# Mutating an antibody Fv against L antigen family member 3

The target was L antigen family member 3 from Old World monkeys (Cercopithecidae), and the binder was an antibody Fv.

Target sequence: MRDADADAGGGADGGAGTLSVPFPTPLEAEIAHGSLVPDAEPHQRVVGKDLTVSGRILAIRWKAEDCRLLRISVINFLDHLSLVVRTMQRFGPPVSR

Starting design: VH: QVQLVQSGGGLVKPGGSLRLSCAASGFTFSRYPMSWIRQAPGKGLEWVSDINPAGIKIEYADFVKGRLTISRDNVKNSMYLHMNSLRVEDTAVYYCARVEFAPDVWGQGTLVTVSA VL: EIVMTQSPGTLSLSPGETATLSCRASQMDDDAISAWYQQRRGQAPRLLIYGDYYRDTDTPDRFRGSGSGTDFILTISRLEPEDFAVYYCQYQTTTSMTFGQGTKLEIK

Computed backbone of the complex, before any changes:
């Protein structure tokens, strides 16, 4: 994490995080993005989550006023991401031979 | 508006052949895996086959290998089950289904009856 | 091959009660995805729950999934008349998909 603890004006327990997830193809990154964007964020007012796709990379950025809520959001996202990845492994791209 | 409409089916004698069709609308068909699932009268659900979006990665249940062939036509937004060497125990309602994380959209079902 | 076993076979309850349906996979697969389906008489199955606890888009909040490892539970709170149907669990591996034998939820 590059930007973790720089919070000059925020709450004492605030934080930030990023994650970059490479996919084998741009189409798979787009599919993953579509599956993950609709996720409800139970504490949307205090946890920001932004998902973007650039080529084969799905990028996630978090910012939160409360590190406990940040951790919960990250864990929930990783759980859902695992589901996306397992689905892709089952139906995998036959592109590379 | 997301919809799968099935056709084909009917009565055939043992050893016969049949082709089931499943037409998709209301979503980008070529982006989704598809599945066939069957249900014998009065019985539970039984998976038959899966096909990936590109139509290249295909899996079959052990009981149907060699007799049933799944295919898809992404131009016509349709999936097929080609059934050969049919047996009485293949009598069932056959459902097509779209798969996201699991079969989430189902067709109405097509009855196949195999009887002498 | 993985076998899914549901219990009970039949569950008799009244509207307003809470139903608890159980499902067990015969072996664990770390890459598998679980799911639950409802089938009303004369209808195609309908997805309720996937990935142990995620509700499908049209699934009411009174349906809740949970599970760990090989044991999966569907809980239906405040039963409505339309909830009396057959329920199937499912386990999808990288190469296969297996359904349980079903639990019939019938009105007492």
């Amino acid at each position: 994490m590059r930007d973790a603890d720089a919070d000059a004006g925020g709450g004492a327990d605030g934080g930030a995080g990023t994650l970059s997830v490479p996919f084998p193809t741009p189409l798979e990154a787009e599919i993953a993005h579509g599956s993950l964007v609709p996720d409800a964020e139970p504490h949307q007012r205090v946890v920001g989550k932004d998902l973007t796709v650039s080529g084969r990379i799905l990028a996630i950025r978090w910012k939160a006023e409360d590190c406990r809520l940040l951790r919960i959001s990250v864990i929930n996202f990783l759980d859902h991401l695992s589901l996306v990845v397992r689905t892709m492994q089952r139906f995998g791209p036959p592109v590379s031979r | 508006q997301v919809q799968l409409v099935q056709s084909g089916g009917g009565l055939v004698k043992p050893g016969g052949s049949l082709r089931l069709s499943c037409a998709a609308s209301g979503f980008t068909f070529s982006r989704y895996p598809m599945s066939w699932i069957r249900q014998a009268p009065g019985k539970g659900l039984e998976w038959v086959s899966d096909i990936n979006p590109a139509g290249i990665k295909i899996e079959y249940a052990d009981f149907v290998k060699g007799r049933l062939t799944i295919s898809r036509d992404n131009v016509k937004n349709s999936m097929y089950l080609h059934m050969n060497s049919l047996r009485v125990e293949d009598t069932a309602v056959y459902y097509c289904a779209r798969v996201e994380f699991a079969p989430d959209v189902w067709g109405q079902g097509t009855l196949v009856t195999v009887s002498a | 091959e993985i076998v899914m076993t549901q219990s009970p076979g039949t569950l008799s309850l009244s509207p307003g009660e809470t139903a608890t349906l159980s499902c067990r996979a015969s072996q664990m697969d770390d890459d598998a995805i679980s799911a639950w389906y409802q089938q009303r008489r004369g209808q195609a199955p309908r997805l309720l729950i996937y990935g142990d606890y995620y509700r499908d888009t049209d699934t009411p909040d009174r349906f809740r999934g949970s599970g760990s490892g090989t044991d999966f539970i569907l809980t239906i709170s405040r039963l409505e008349p339309e909830d009396f149907a057959v329920y199937y669990c499912q386990y999808q591996t990288t190469t296969s998909m297996t359904f349980g034998q079903g639990t019939k939820l019938e009105i007492k």

The starting site centred on a helical stretch of the target, from Asp79 to Phe91, with Glu30 nearby. Numbering is sequential along each chain; binder residues are marked VH or VL, and unmarked residues belong to the target. All structures and binding outcomes were computed, and none was tested by experiment. Each step was compared with the reference, the best design up to that point.

## VL Asp31→His/Ile33→Glu

VL Asp31 lay against Arg86, and VL Ile33 against Leu83 and Arg86. Relative to the reference, predicted affinity was neither raised nor lowered. The glutamate formed a salt bridge with Arg86, but the histidine only grazed it and VL Ala32 lost its backbone hydrogen bond there. Gains and losses may have cancelled, and the reference stayed.

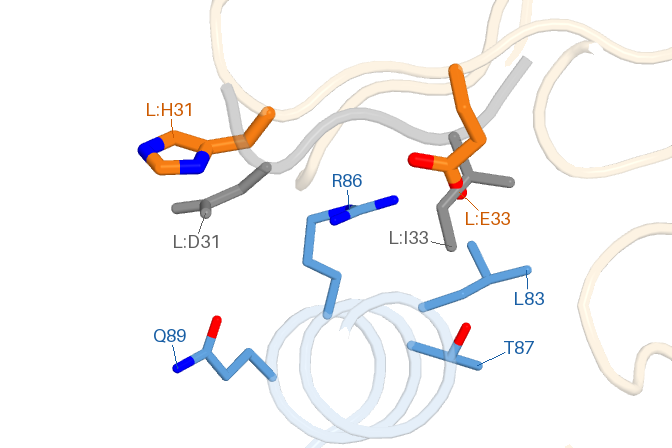
VL Asp31→His/Ile33→Glu near Leu83 and Arg86, with old side chains in gray, new ones in orange and target residues in blue. Only one of the repeated predictions is pictured each time, with dashes for its possible hydrogen bonds; the description keeps to bonds found in a majority of the models.

## VL Tyr54→Arg

VL Tyr54, in CDR-L2, hydrogen-bonded to Asp79 and packed against His80 and Leu83. The arginine variant was a stronger predicted binder and became the reference. It gave up Leu83 but kept His80, formed a salt bridge with Asp79 and hydrogen-bonded to the side chain and backbone of Asn76. A long, positive hydrogen-bond donor probably suited this acidic, polar patch.

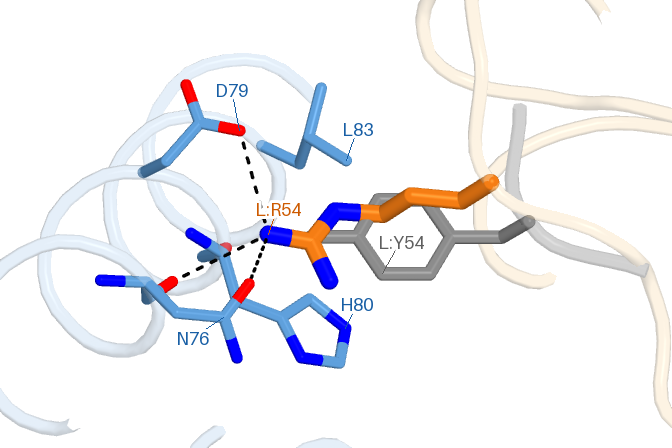
VL Tyr54→Arg beside Asn76, Asp79, His80 and Leu83.

## VH Phe101→Leu/VL Gly51→Ile

VH Phe101, in CDR-H3, rested on Ser35, His80, Leu83 and Val84, while VL Gly51 scarcely reached Leu83. Here the mutations lowered predicted binding sharply and were discarded. The complex could not be modelled reliably, so loss of the ring and crowding at the former glycine both remained conjectures.

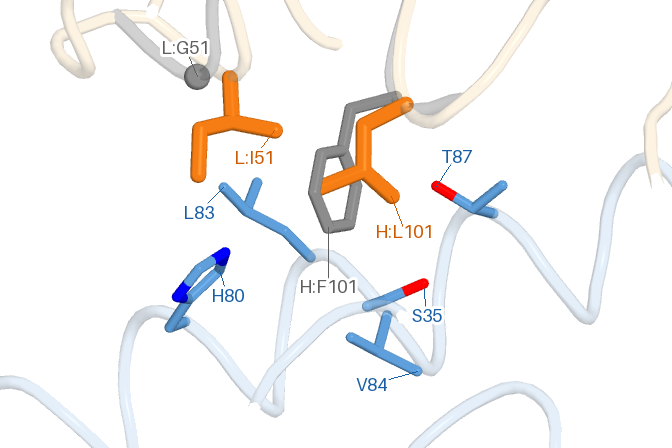
VH Phe101→Leu/VL Gly51→Ile laid onto the reference pose, near His80, Leu83 and Val84.

## VL Thr94→Asp/Ser96→Tyr

Both original CDR-L3 residues only brushed Arg90. The modelled interaction was undisturbed by their replacement, and the reference was retained. The new side chains were equally peripheral, apparently too distant to offer the arginine a useful charge or aromatic face.

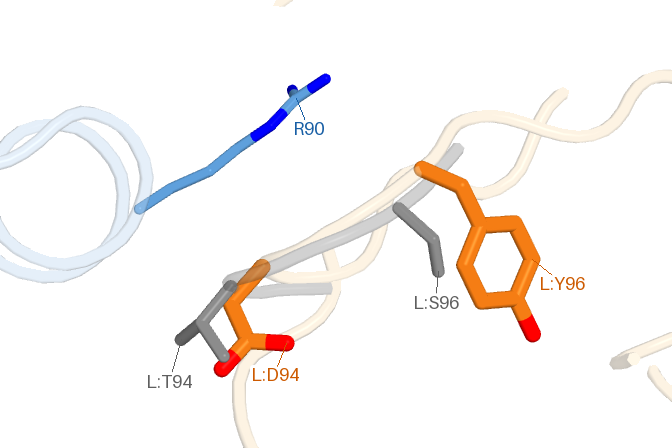
VL Thr94→Asp/Ser96→Tyr near Arg90.

## VH Pro53→Ile/VL Ser96→Gly

VH Pro53 had marginal contact with Phe91, as did VL Ser96 with Arg90. Predicted affinity rose relative to the reference, and both mutations were carried forward. The isoleucine packed against Pro94, while the glycine remained peripheral. VL Arg54 gained a hydrogen bond to His80, and VL Met97 took up packing on Arg90 as VH Lys57 lost it. Nonpolar contact with the target's loop plausibly helped, although neither mutation was tested alone.

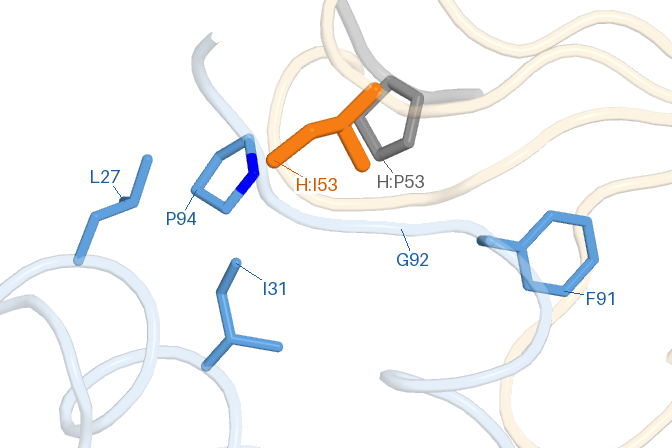
VH Pro53→Ile near Phe91, Gly92 and Pro94.

## VH Ile56→Tyr/Val99→Phe

VH Ile56 grazed the target's Ser96, and VH Val99 packed against Phe91. This variant was a stronger binder in the prediction and replaced the reference. The tyrosine lay against Pro93 and Ser96 and hydrogen-bonded to the Pro93 backbone; the phenylalanine spanned Thr87, Arg90 and Phe91. Neighbouring contacts shifted, with VL Asp31 replacing VL Ala32 in a backbone hydrogen bond to Arg86. The larger rings probably covered more surface, though their contributions could not be separated.

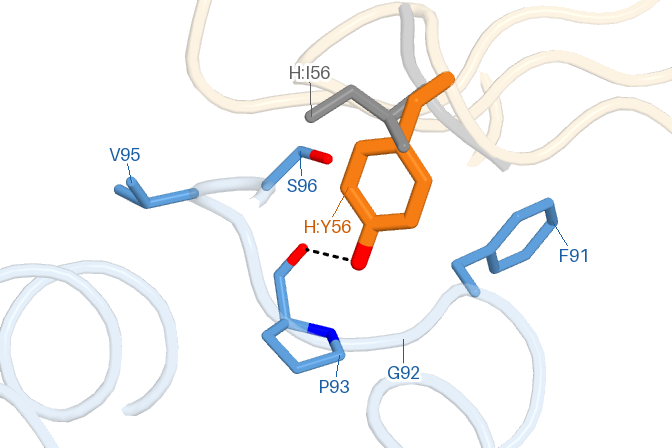
VH Ile56→Tyr beside Pro93, Val95 and Ser96.

## VH Arg31→Leu/Phe101→His

VH Arg31 formed a salt bridge with Glu30 and touched Ile31; VH Phe101 covered Ser35, His80, Leu83 and Val84. Here predicted binding fell, and the pair was dropped. The leucine kept only Ile31. The histidine hydrogen-bonded to His80 and retained Leu83 and Val84, but lost Ser35, while VL Tyr50 disengaged from His80. The missing salt bridge, the more polar ring, or both may have been responsible.

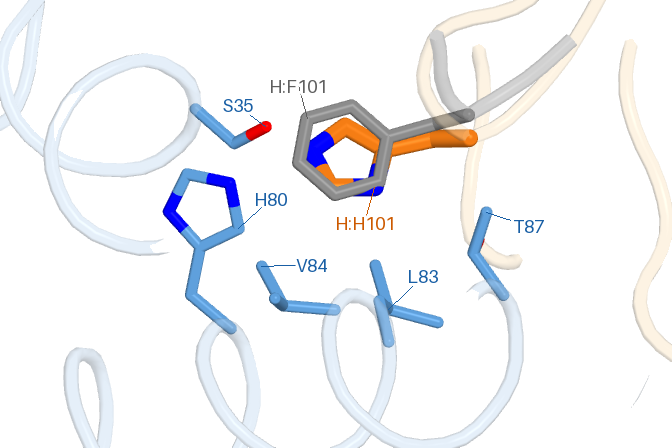
VH Phe101→His near Ser35, His80, Leu83 and Val84.

## VH Glu100→Lys/VL Gln92→Glu

VH Glu100 packed against and hydrogen-bonded to Ser35, and VL Gln92 hydrogen-bonded to Arg90. These mutations left the computed interaction about as strong, and neither was kept. The lysine still touched Ser35, without the hydrogen bond. The new glutamate formed salt bridges with Arg86 and Arg90, while VH Phe99 lost Arg90. Ser35, being uncharged, seemed to tolerate either charge nearby.

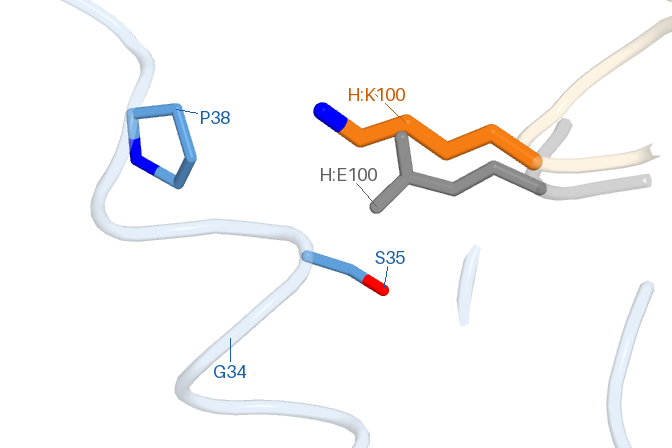
VH Glu100→Lys near Gly34, Ser35 and Pro38.

## VL Tyr50→Trp

The framework residue VL Tyr50 hydrogen-bonded to His80 and packed against His80 and Leu83. Tryptophan lowered predicted affinity relative to the reference and was not adopted. It preserved that packing but lost the hydrogen bond, and VH Glu100 no longer packed on Ser35. The tyrosine's hydroxyl and size probably fitted better than the bulkier indole.

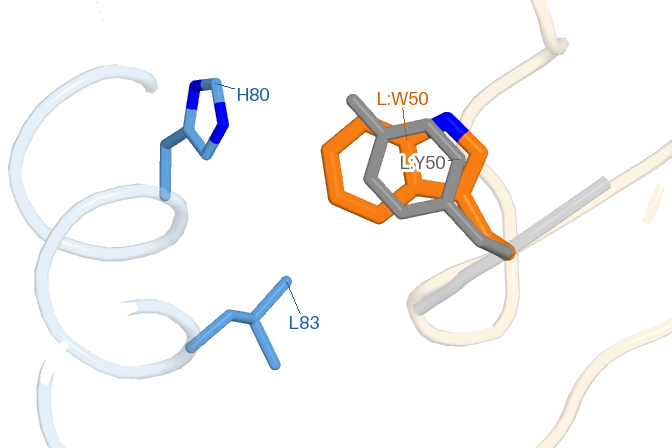
VL Tyr50→Trp beside His80 and Leu83.

## VL Gln92→Glu

VL Gln92, the hydrogen-bond partner of Arg90, was now mutated alone. The variant was predicted to bind about equally well, leaving the reference in place. Salt bridges to Arg86 and Arg90 reappeared, along with a backbone hydrogen bond to Arg86, and VH Phe99 again lost Arg90. That loss, or the cost of stripping water from charged groups, may have offset the gain.

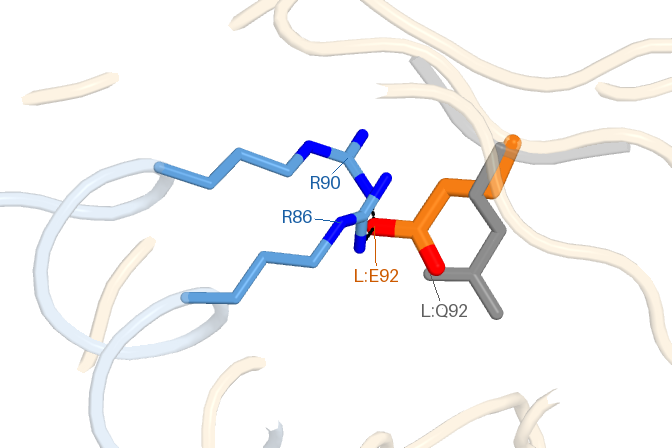
VL Gln92→Glu beside Arg86 and Arg90.

## VH Asp104→Asn

VH Asp104, in CDR-H3, had no persistent contact with the target. Here removing the charge kept predicted binding steady, and the mutation was not retained. The asparagine also stayed clear of the target, which probably explained its neutrality, although VH Tyr56 picked up a contact with Val95.

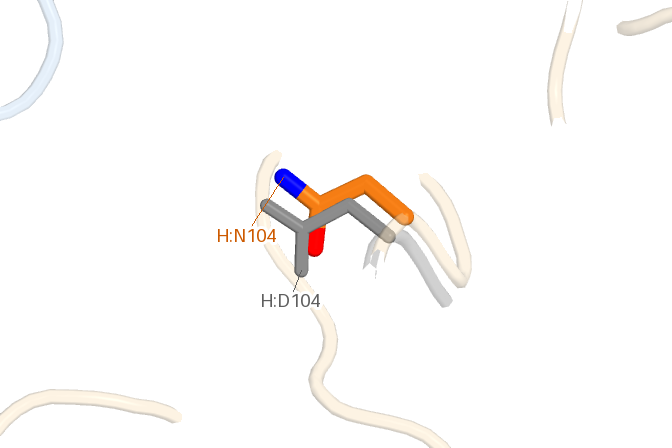
VH Asp104→Asn, with no target residue close enough to be drawn.

## VH Phe99→Ile/VL Arg54→Tyr

VH Phe99 spanned Thr87, Arg90 and Phe91, while VL Arg54 engaged Asn76, Asp79 and His80. With these mutations the modelled interaction was undermined, and the reference stood. The isoleucine reached only Phe91. The tyrosine regained Leu83 but lost Asn76 and traded the Asp79 salt bridge for a hydrogen bond. This agreed with the earlier advantage of arginine, though reduced packing at VH position 99 may also have contributed.

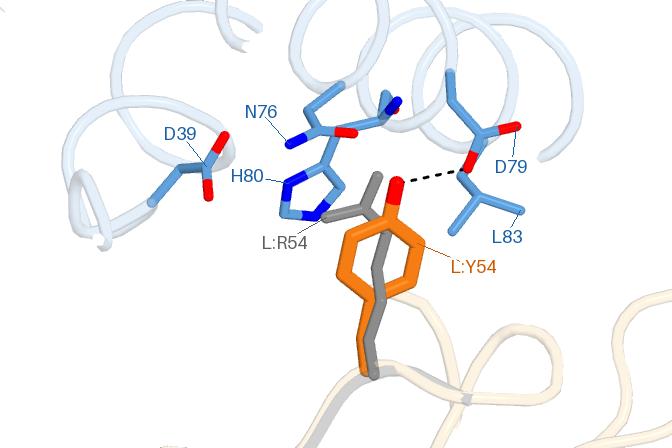
VL Arg54→Tyr near Asn76, Asp79, His80 and Leu83.

## VH Ala54→Trp/Phe101→Met

VH Ala54 lightly touched Pro94, and VH Phe101 sat against Ser35, His80, Leu83 and Val84. Predicted affinity dropped below that of the reference, so both mutations were set aside. The tryptophan reached Pro93, but VH Ile53 lost Pro94 and VH Tyr56 lost Ser96. The methionine kept the phenylalanine's partners except Ser35. Crowding in CDR-H2 and a less complete fit by the flexible methionine were both plausible causes.

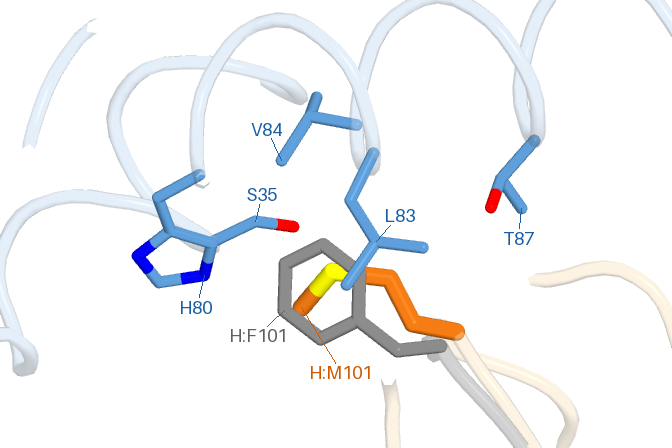
VH Phe101→Met near Ser35, His80, Leu83 and Val84.

## VH Pro33→Lys/Phe101→His

VH Pro33 packed against Phe91, and VH Phe101 against the patch around Leu83 and Val84. This variant was a far weaker predicted binder and was discarded. The Fv adopted a different pose, with the histidine on Val46 and Leu69 and the lysine making no lasting contact. The histidine had stayed at the original site in an earlier variant, suggesting that a charge beside Phe91 added to the disruption.

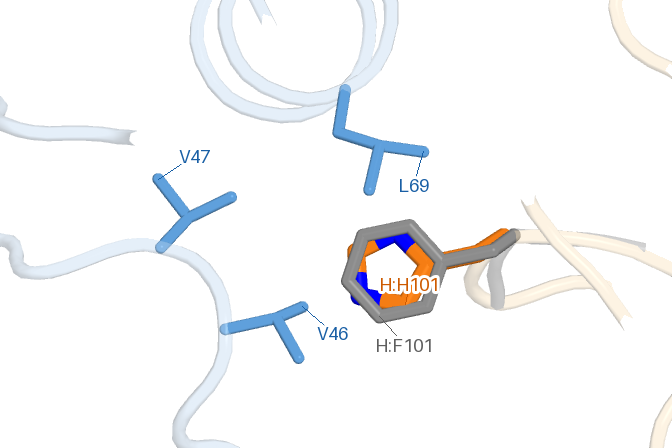
VH Phe101→His near Val46, Val47 and Leu69, with the reference binder laid onto the variant's pose.

## VL Tyr50→Asp/Gly96→Ser

VL Tyr50 engaged His80 and Leu83, whereas VL Gly96 hardly touched Arg90. Here predicted binding fell steeply, and neither mutation was kept. The aspartate lost His80 and only skimmed Leu83, and VH Glu100 parted from Ser35, although the serine gained a backbone hydrogen bond to Arg90. Since earlier references had carried this serine, losing the tyrosine was the likelier cause.

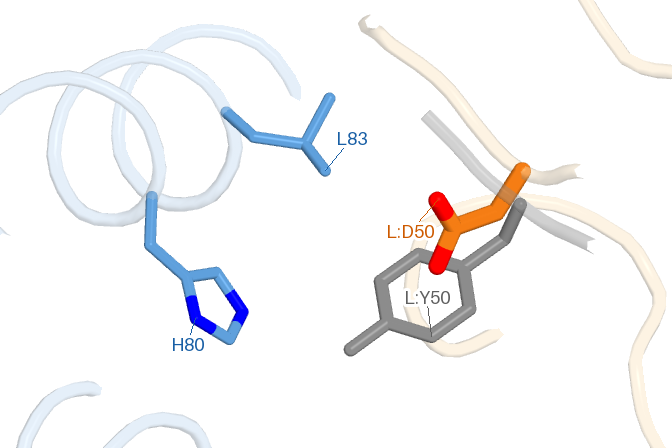
VL Tyr50→Asp near His80 and Leu83.

## VL Ile33→Val/Tyr53→Asp

VL Ile33 packed against Leu83 and Arg86, and VL Tyr53 hydrogen-bonded to Asp79. The computed interaction was essentially undisturbed by the pair, and the reference remained. The valine kept only Arg86, and the aspartate placed a like charge near Asp79, while VL Gln92 gained a backbone hydrogen bond to Arg86. The contacts did not readily explain this tolerance.

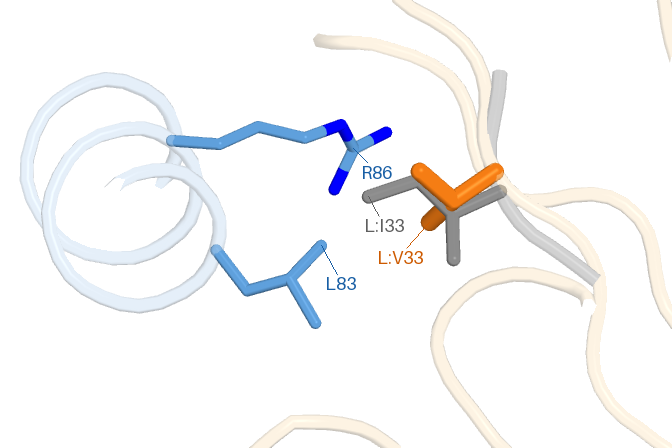
VL Ile33→Val beside Leu83 and Arg86.

## The resulting design

The best design carried VH Pro53→Ile/Ile56→Tyr/Val99→Phe and VL Tyr54→Arg/Ser96→Gly. It was predicted to bind far better than the starting Fv, with a confidently modelled interface.

Final design: VH: QVQLVQSGGGLVKPGGSLRLSCAASGFTFSRYPMSWIRQAPGKGLEWVSDINIAGYKIEYADFVKGRLTISRDNVKNSMYLHMNSLRVEDTAVYYCARFEFAPDVWGQGTLVTVSA VL: EIVMTQSPGTLSLSPGETATLSCRASQMDDDAISAWYQQRRGQAPRLLIYGDYRRDTDTPDRFRGSGSGTDFILTISRLEPEDFAVYYCQYQTTTGMTFGQGTKLEIK

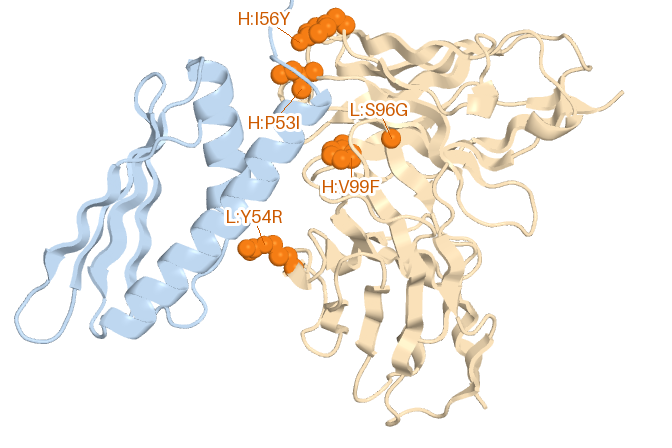
The final complex, with the target in pale blue, the binder in pale orange and side chains that differ from the start as orange spheres.

## What the target wants from a binder

The predictions favored aromatic coverage of the helical site, with polar partners along its edge. His80, Leu83 and Val84 were best served by phenylalanine at VH 101, with a hydrogen-bonding tyrosine at VL 50 alongside. Asn76 and Asp79 favored arginine at VL 54, the only gain isolated to a single mutation. The best design also met Phe91 with VH Pro33 and VH Phe99, the Pro93–Ser96 loop with VH Ile53 and VH Tyr56, and Glu30 with VH Arg31, although these were varied only in combination.

The predictions argued against replacing VL Tyr50 or VH Phe101, with the caveat that the latter was never changed alone. A charge at VH 33 and bulk at VH 54 or VL 51 were suspect on similarly paired evidence. Extra salt bridges to Arg86 and Arg90 brought no predicted gain, nor did changes at the peripheral VL 94 and VH 104.